User: The target is large ribosomal subunit protein uL18 from Nitrosomonas, and the binder is a nanobody. How does the starting design sit?

Target: MLLNTKQMRLRRAKATRIKIGNSRQFRLSVHKSNNHIYAQILDPSSNRVIVSASTVEAEVKKQYPSGGTIEAAKYVGHLVAKKSIESQIYEVAFDRSGFKYHGRIKALADAARSAGMKF

Starting design: QVQLVESGGGLVQAGGSLRLSCAASGFTDDYYILAWFRRAPGKEREFVAYIVVDFGETEYTDSVKGRFTISRDHAKNTVSLQMNSLRPEDTAVYYCAKPEYIYLGDYKYWGQGTRVTVSA

This is the structural model for those sequences.
């Protein structure tokens, strides 16, 4: 019997979050759907969102009407990194929420690193 | 090795226009920032404008807003600074610069500069 893709992703995300929670580090958490990608910076002590960026935002939709693309993911990585650095958060633990590190997830992460974030 | 080459400087009367170009090479990134700085005689280098290449995000120093436009020239694969309504205080050597990281660290790479002289 094959586990479905969502169940496998949730199992990987849980293991990653347990490890990150013990590190006392800000977390860059990334989620995606077929049409969109979302990124958040989370406070390690309160688990509150400090900054966020996503393809559902009006500003992003204007430039990237199709939110399910590598280009849109790269731009979201750029935006979340800019906001994080403006909030003086430079180093994070990357939480890919159980998604594999390729495609849109990798494009978002690579852009955030090139913008100046460390993880 | 990163190389930045400026061109397009010259002598122009106040109220005139010039277009500067920066050819950037020696790196493989398709996502980076290029900035223009200028140094007037006897003064320190000052920021003019930047563009995030391929995203088109720009910023300008206040004294050039509405007069200068930074853009990517896809045909020549360069970054250009269109300077309109030039004033004598725009007289400077203009430099193209690139940081290692887009929003962090100092501008690491610099061109040799191109001179702009604006006569009264």
């Amino acid at each position: 019997m094959l586990l479905n893709t969502k169940q496998m992703r949730l199992r990987r995300a849980k293991a990653t979050r347990i490890k990150i929670g013990n590190s006392r580090q800000f977390r860059l958490s990334v989620h995606k759907s077929n049409n969109h990608i979302y990124a958040q910076i989370l406070d390690p002590s309160s688990n509150r969102v400090i900054v966020s960026a996503s393809t559902v935002e009006a500003e992003v939709k204007k430039q990237y009407p199709s939110g399910g693309t590598i280009e849109a993911a790269k731009y979201v990585g750029h935006l979340v990194a800019k906001k994080s650095i403006e909030s003086q958060i430079y180093e994070v633990a990357f939480d890919r929420s159980g998604f594999k590190y390729h495609g849109r997830i990798k494009a978002l992460a690579d852009a955030a690193r090139s913008a100046g974030m460390k993880f | 090795q990163v190389q930045l080459v400026e061109s397009g400087g010259g002598l122009v009367q106040a109220g005139g226009s010039l277009r500067l170009s920066c050819a950037a090479s020696g790196f493989t990134d398709d996502y980076y920032i290029l900035a223009w700085f200028r140094r007037a005689p006897g003064k320190e280098r000052e920021f003019v404008a930047y563009i995030v290449v391929d995203f088109g995000e720009t910023e300008y120093t206040d004294s050039v807003k509405g007069r200068f436009t930074i853009s990517r020239d896809h045909a020549k694969n360069t970054v250009s600074l269109q300077m309109n309504s030039l004033r004598p205080e725009d007289t400077a050597v203009y430099y193209c610069a690139k940081p290692e990281y887009i929003y962090l660290g100092d501008y690491k790479y610099w061109g040799q500069g191109t001179r702009v002289t604006v006569s009264a």

Advisor: All structures and outcomes here are computed predictions, not measurements. Numbering is sequential along each chain, without an antibody scheme.

In the binder's CDR1, Asp30 forms a salt bridge with target Lys74, and Tyr31 hydrogen-bonds to target His78. In CDR2, Val52, Phe55 and Glu57 also meet that helical histidine, and Glu57 pairs with target Lys82. CDR3 residues 101 to 104 lie along target Ser114 to Gly116, where a helix gives way to a loop.

User: Binder Ile102 touches target Ala115 and shares a backbone hydrogen bond with Ser114. Give me a call on I102V: keep, cut, or indifferent?

Advisor: Keep; predicted binding improves, making this the parent, the design that edits build on. Valine retains both contacts, and binder Tyr31 now reaches target Ala115. The smaller side chain may allow a closer fit.

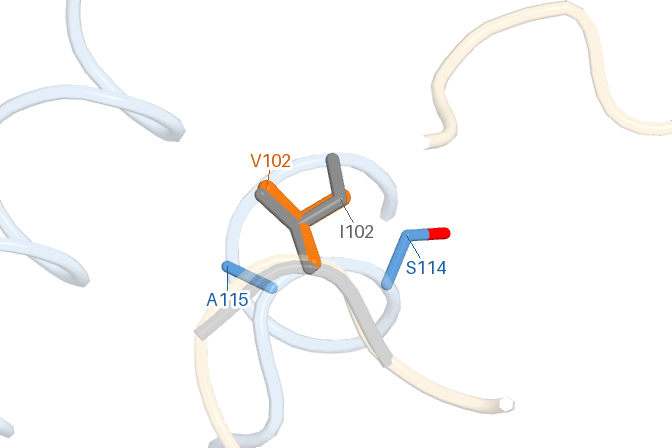
I102V beside target Ser114 and Ala115, with the old side chain gray, the new orange and the target blue. In every panel, a dashed line is a polar contact in that particular model; some don't hold up in repeat predictions, and the text doesn't count them.

User: Binder Phe55 rests against target Lys74, Tyr75 and His78, and binder Tyr101 against Gly116. Evaluate F55S+Y101E against the parent.

Advisor: It probably underperforms by far, and no reliable pose emerges. Lost aromatic packing or the new charge could be responsible, but this trial cannot separate them.

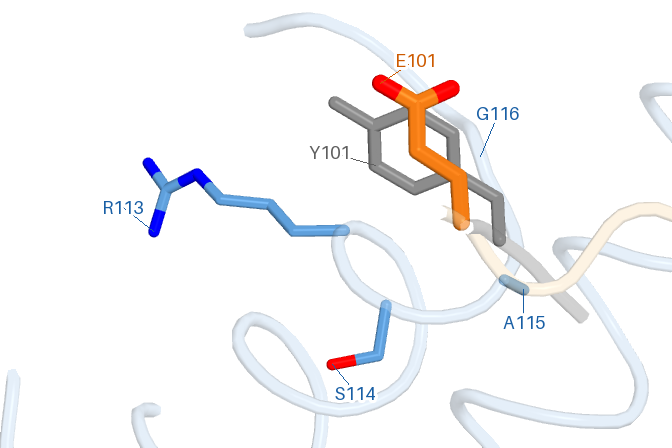
Y101E, overlaid on the parent's pose, beside target Arg113 to Gly116.

User: Rate Y101R alone, at that contact with target Gly116.

Advisor: Neutral, most likely, so the parent stays. Arginine still touches Gly116 and adds a hydrogen bond to target Arg113's backbone. Binder Asp30 and Tyr103 gain contacts too, all without evident benefit.

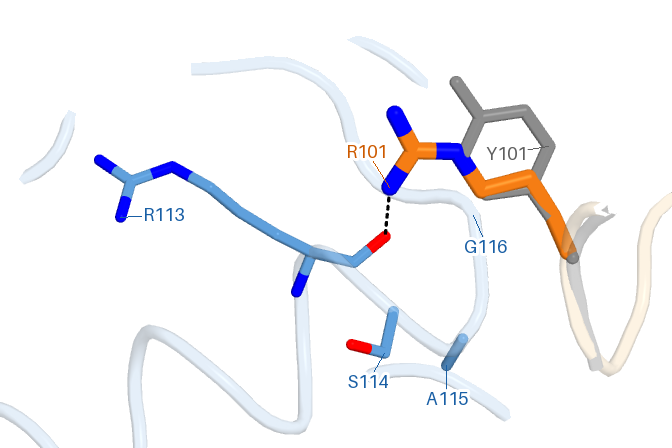
Y101R beside target Arg113 to Gly116.

User: Binder Asp30 pairs with target Lys74. So if I introduce D30R, does binding go down?

Advisor: Yes, predicted binding drops sharply, with no dependable pose. Reversing the charge likely turns attraction to the lysine into repulsion.

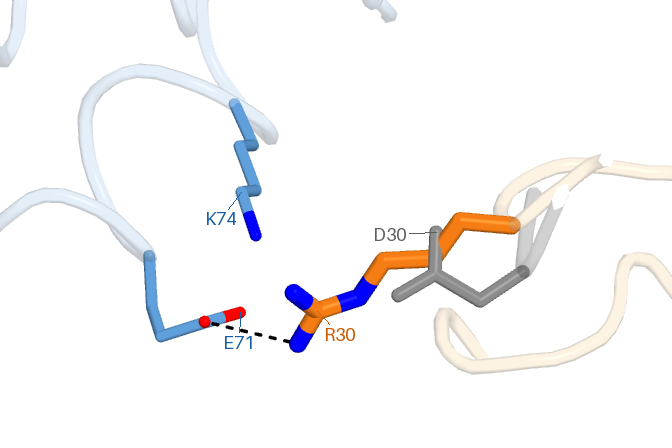
D30R beside target Glu71 and Lys74.

User: Binder Leu104 touches target loop residues Tyr90 and Gly116. Does L104F leave the target bound more firmly?

Advisor: No, less firmly in the prediction. Phenylalanine meets the same residues, so the contacts don't explain it; the rigid ring may simply fit less well.

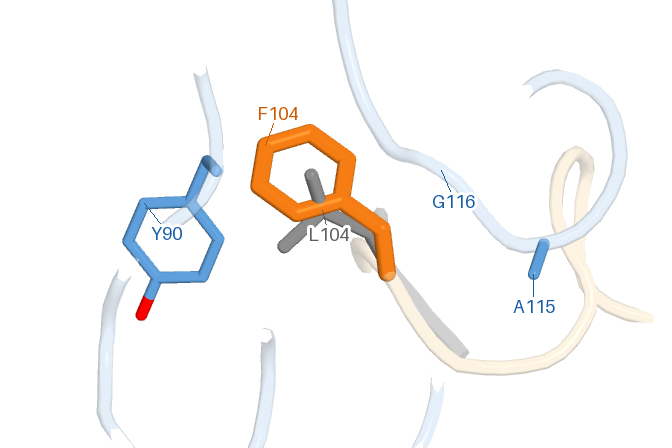
L104F beside target Tyr90, Ala115 and Gly116.

User: Binder Tyr31 lies against target Lys74, His78, Ala111, Ser114 and Ala115, hydrogen-bonding to the histidine. Does the Y31F variant hold on as well as before?

Advisor: No, it is predicted to hold less well, and its placement is uncertain. Phenylalanine lacks only the hydroxyl, suggesting that the hydrogen bond matters.

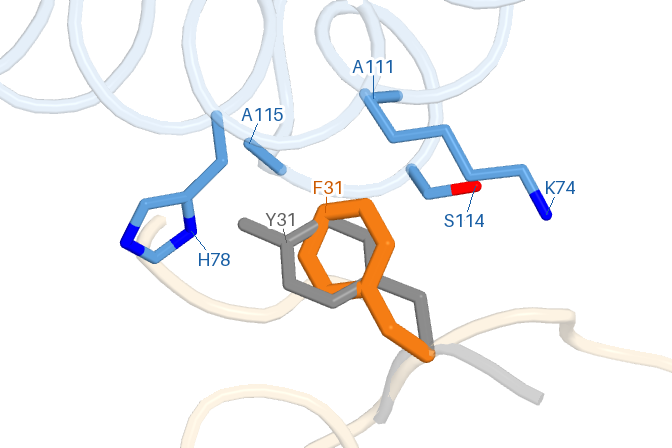
Y31F among target Lys74, His78, Ala111, Ser114 and Ala115.

User: In the parent's CDR1, Asp29 hydrogen-bonds to target Ser114. Your call on D29S: keep, cut, or indifferent?

Advisor: Keep; computed binding improves, and this becomes the parent. Ser29 has no lasting target contact, so the reason is unclear. Perhaps holding a charge at the interface costs more than that bond repays.

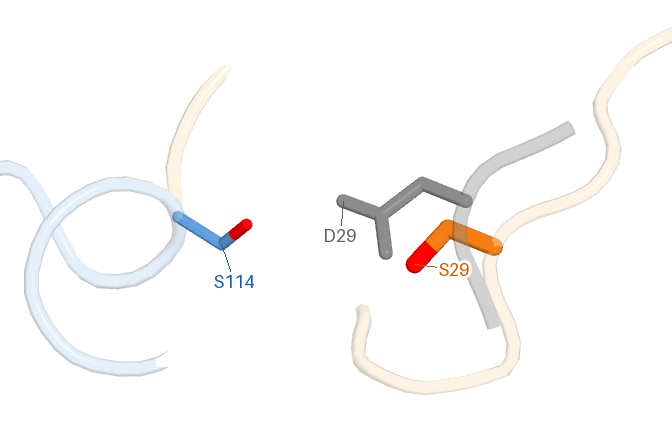
D29S beside target Ser114.

User: Binder Tyr31 now touches target His78, Ala111, Ser114 and Ala115. Evaluate Y31N against this parent.

Advisor: It probably falls far short. Asparagine hydrogen-bonds to His78 and the Ala111 backbone, but packs only against Ser114. The pose shifts, and binder Tyr103 gains contacts. Hydrogen bonds apparently cannot replace the ring's broad surface.

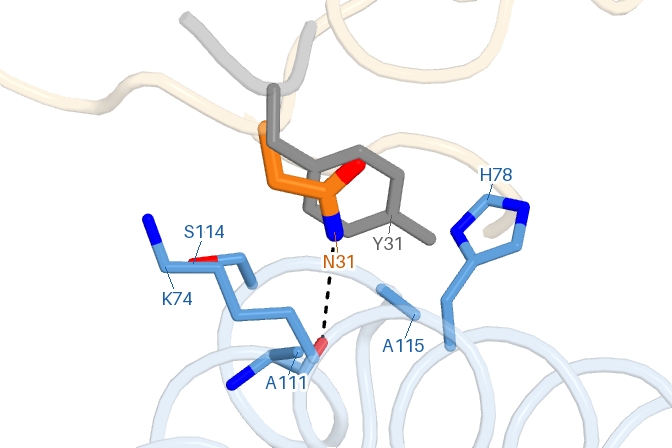
Y31N among target His78, Ala111, Ser114 and Ala115.

User: Rate F55M, where the binder's ring covers target Lys74, Tyr75 and His78.

Advisor: Harmful, most likely. Methionine reaches the same residues, so the contacts offer no explanation, though a flexible chain may settle less well on this helix.

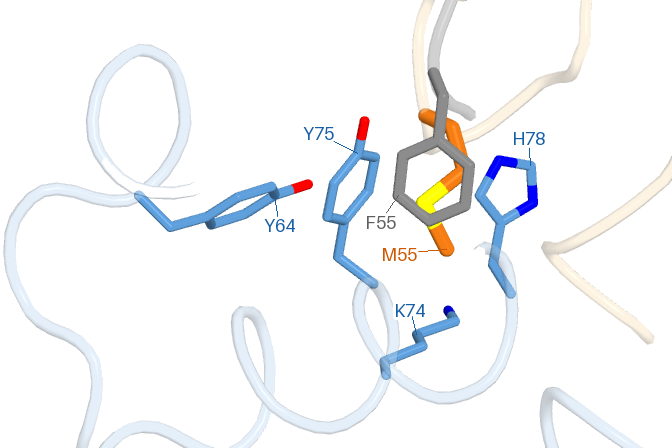
F55M beside target Tyr64, Lys74, Tyr75 and His78.

User: Binder Tyr31 still hydrogen-bonds to target His78. If I introduce Y31F with Ser29 in place, does binding go down?

Advisor: Yes, modelled binding falls steeply, again without a trustworthy pose. Together with Y31N, this suggests the site needs both ring and hydroxyl.

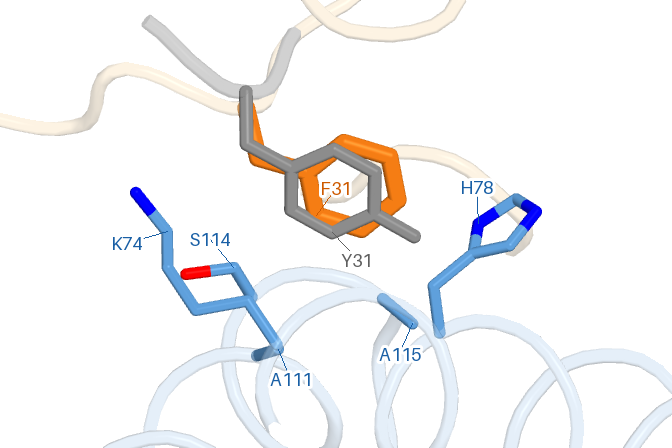
Y31F among target His78, Ala111, Ser114 and Ala115.

User: Back at binder Phe55, over target Lys74, Tyr75 and His78, I'm curious whether F55Q binds more firmly.

Advisor: No, it is expected to bind far less firmly, and no pose is convincing. Glutamine is about methionine's size but polar, so this patch seems to prefer a nonpolar partner.

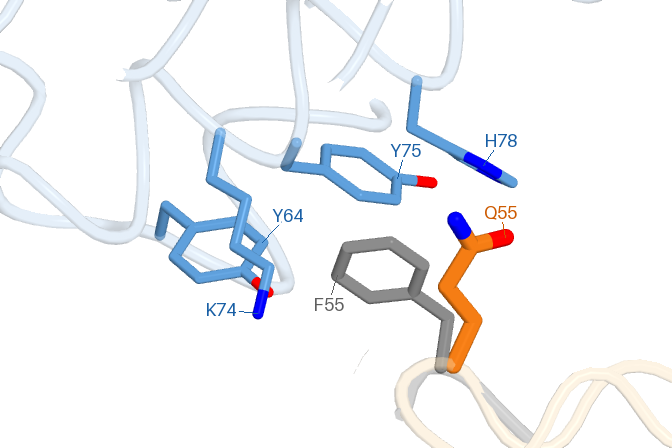
F55Q, overlaid on the parent's pose, beside target Lys74, Tyr75 and His78.

User: Binder Tyr101 leans on target Gly116. Does Y101H hold on as well as before?

Advisor: Yes, and even better in the prediction, so it becomes the parent. Histidine keeps that contact, leaving the gain unexplained; a smaller ring may suit the loop.

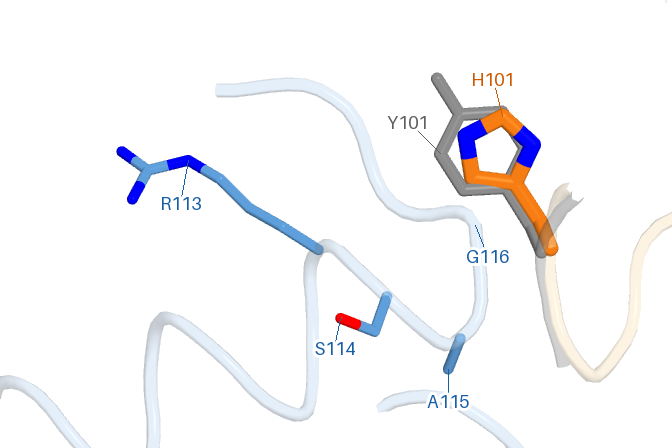
Y101H beside target Arg113 to Gly116, with the old binder overlaid on the new pose.

User: Binder Tyr103 touches target His78, Lys82 and Ile85, and bonds backbone to backbone with Ala115. Y103R: keep, cut, or indifferent?

Advisor: Cut; predicted binding worsens. Arginine preserves the backbone bond and hydrogen-bonds to His78, but brings positive charge near Lys82, which may outweigh its gains.

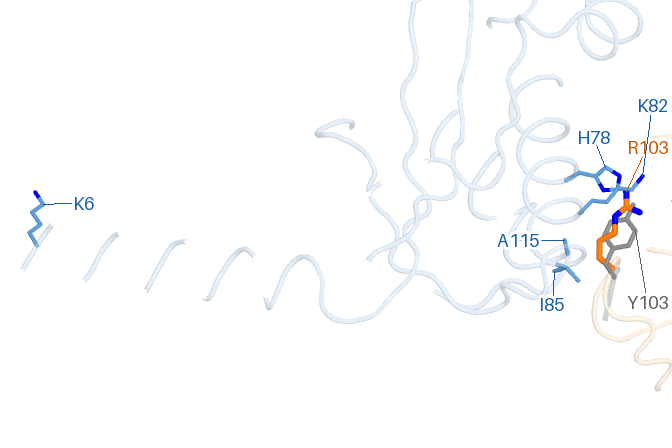
Y103R beside target His78, Lys82, Ile85 and Ala115.

User: Binder Tyr31 spans target Lys74, His78, Ala111, Ser114 and Ala115, while CDR3's Gly105 makes no consistent contact. Evaluate Y31R+G105P.

Advisor: It probably does far worse than the parent, with no reliable placement. Losing tyrosine fits the earlier trials, but proline could also distort CDR3, so neither edit can be singled out.

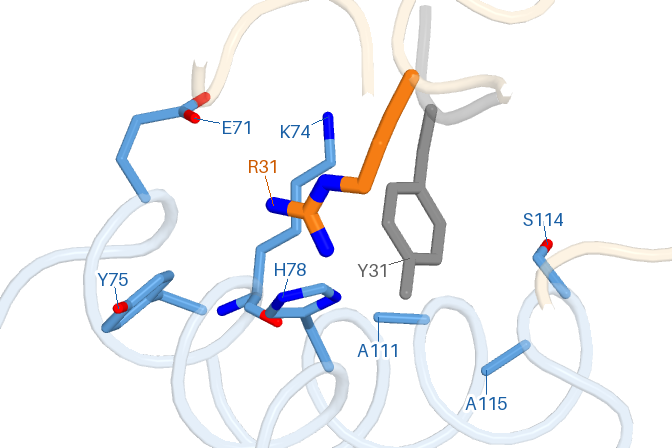
Y31R, overlaid on the parent's pose, among target Lys74, His78, Ala111 and Ser114.

User: In the parent's CDR2, Asp54 forms a salt bridge with target Lys74, and Phe55 covers Lys74, Tyr75 and His78. Rate D54M+F55V.

Advisor: Beneficial, most likely, and both edits enter the parent. Met54 lies against Lys74 and Val55 against His78. Binder Tyr103 gains target Ala115, while binder Tyr31 loses Lys74 and Glu57 loses its bond to His78. The new pair may share the nonpolar role of the old ring, but neither edit is tested alone.

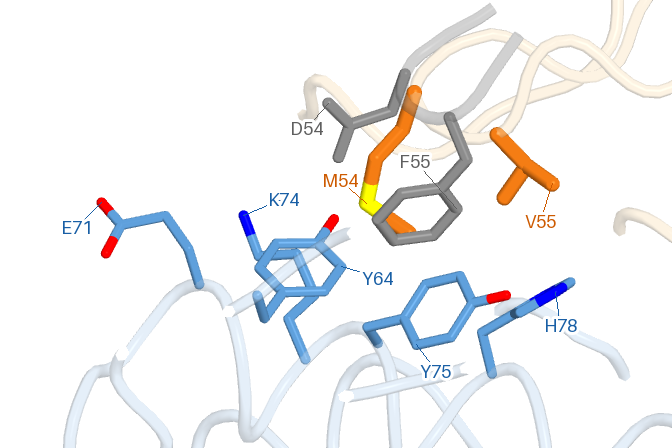
D54M+F55V beside target Glu71, Lys74, Tyr75 and His78.

User: Binder His101 now touches target Ser114 and Gly116. If I introduce H101R, does binding go down?

Advisor: Yes, it drops in the prediction, although arginine meets the same residues. The contacts don't say why, but this agrees with arginine matching tyrosine and histidine beating it.

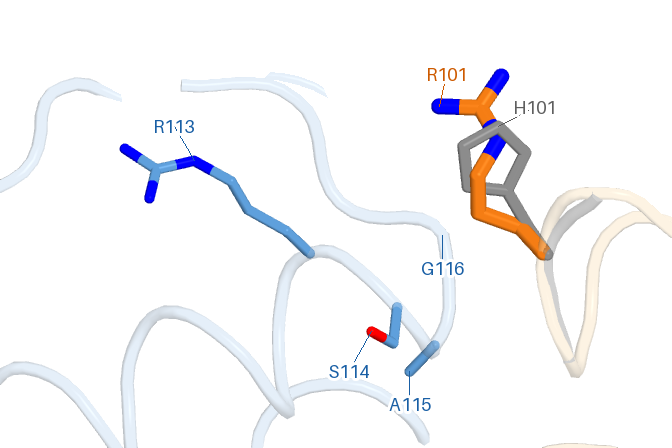
H101R beside target Arg113 to Gly116.

User: Alongside those His101 contacts, binder Val102 touches target Ala115 and bonds to Ser114's backbone. Does H101L+V102Q leave the target bound more firmly?

Advisor: No, far less firmly by prediction, with no dependable pose. Glutamine may suit the small nonpolar alanine poorly, or losing histidine may hurt; their effects cannot be separated.

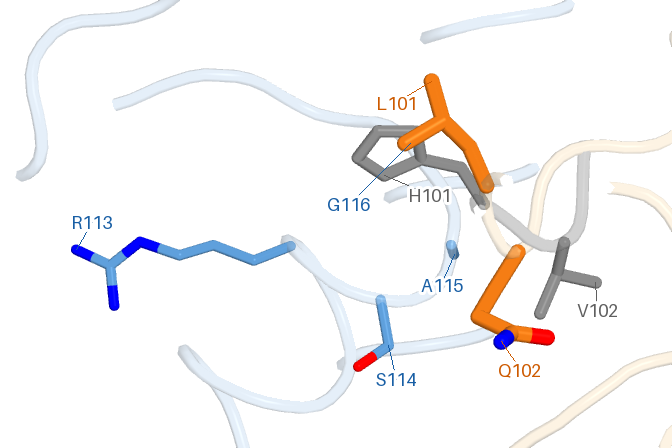
H101L+V102Q beside target Arg113 to Gly116.

User: Which design is best overall?

Advisor: The one carrying D29S+D54M+F55V+Y101H+I102V. It is predicted to bind far better than the start, with a confidently modelled interface.

Final design: QVQLVESGGGLVQAGGSLRLSCAASGFTSDYYILAWFRRAPGKEREFVAYIVVMVGETEYTDSVKGRFTISRDHAKNTVSLQMNSLRPEDTAVYYCAKPEHVYLGDYKYWGQGTRVTVSA

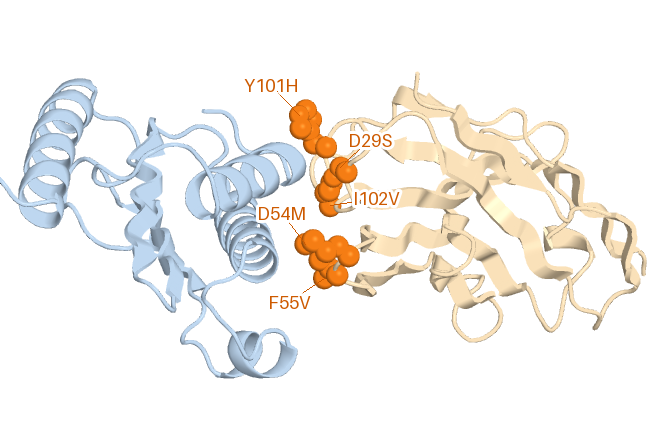
The final complex, with the target pale blue, the binder pale orange and side chains changed from the start as orange spheres.

User: What does this target want from a binder?

Advisor: The predictions favor packing around target His78, flanked by acidic binder residues: Asp30 for target Lys74 and Glu57, never edited here, for Lys82. Binder position 31 prefers tyrosine, apparently for both ring and hydroxyl. In CDR2, they favor nonpolar cover of the helix, best supplied by Met54 and Val55 together.

In CDR3, they favor compact His101 and Val102, then Tyr103 and Leu104, with the backbones of 102 and 103 bonded to target Ser114 and Ala115. At binder position 29, serine beats aspartate.

They argue against positive charge near the target's Lys74 or Lys82, polar side chains at binder position 55, phenylalanine at 104, and every tested replacement of Tyr31. An added hydrogen bond alone is no assurance of better predicted binding.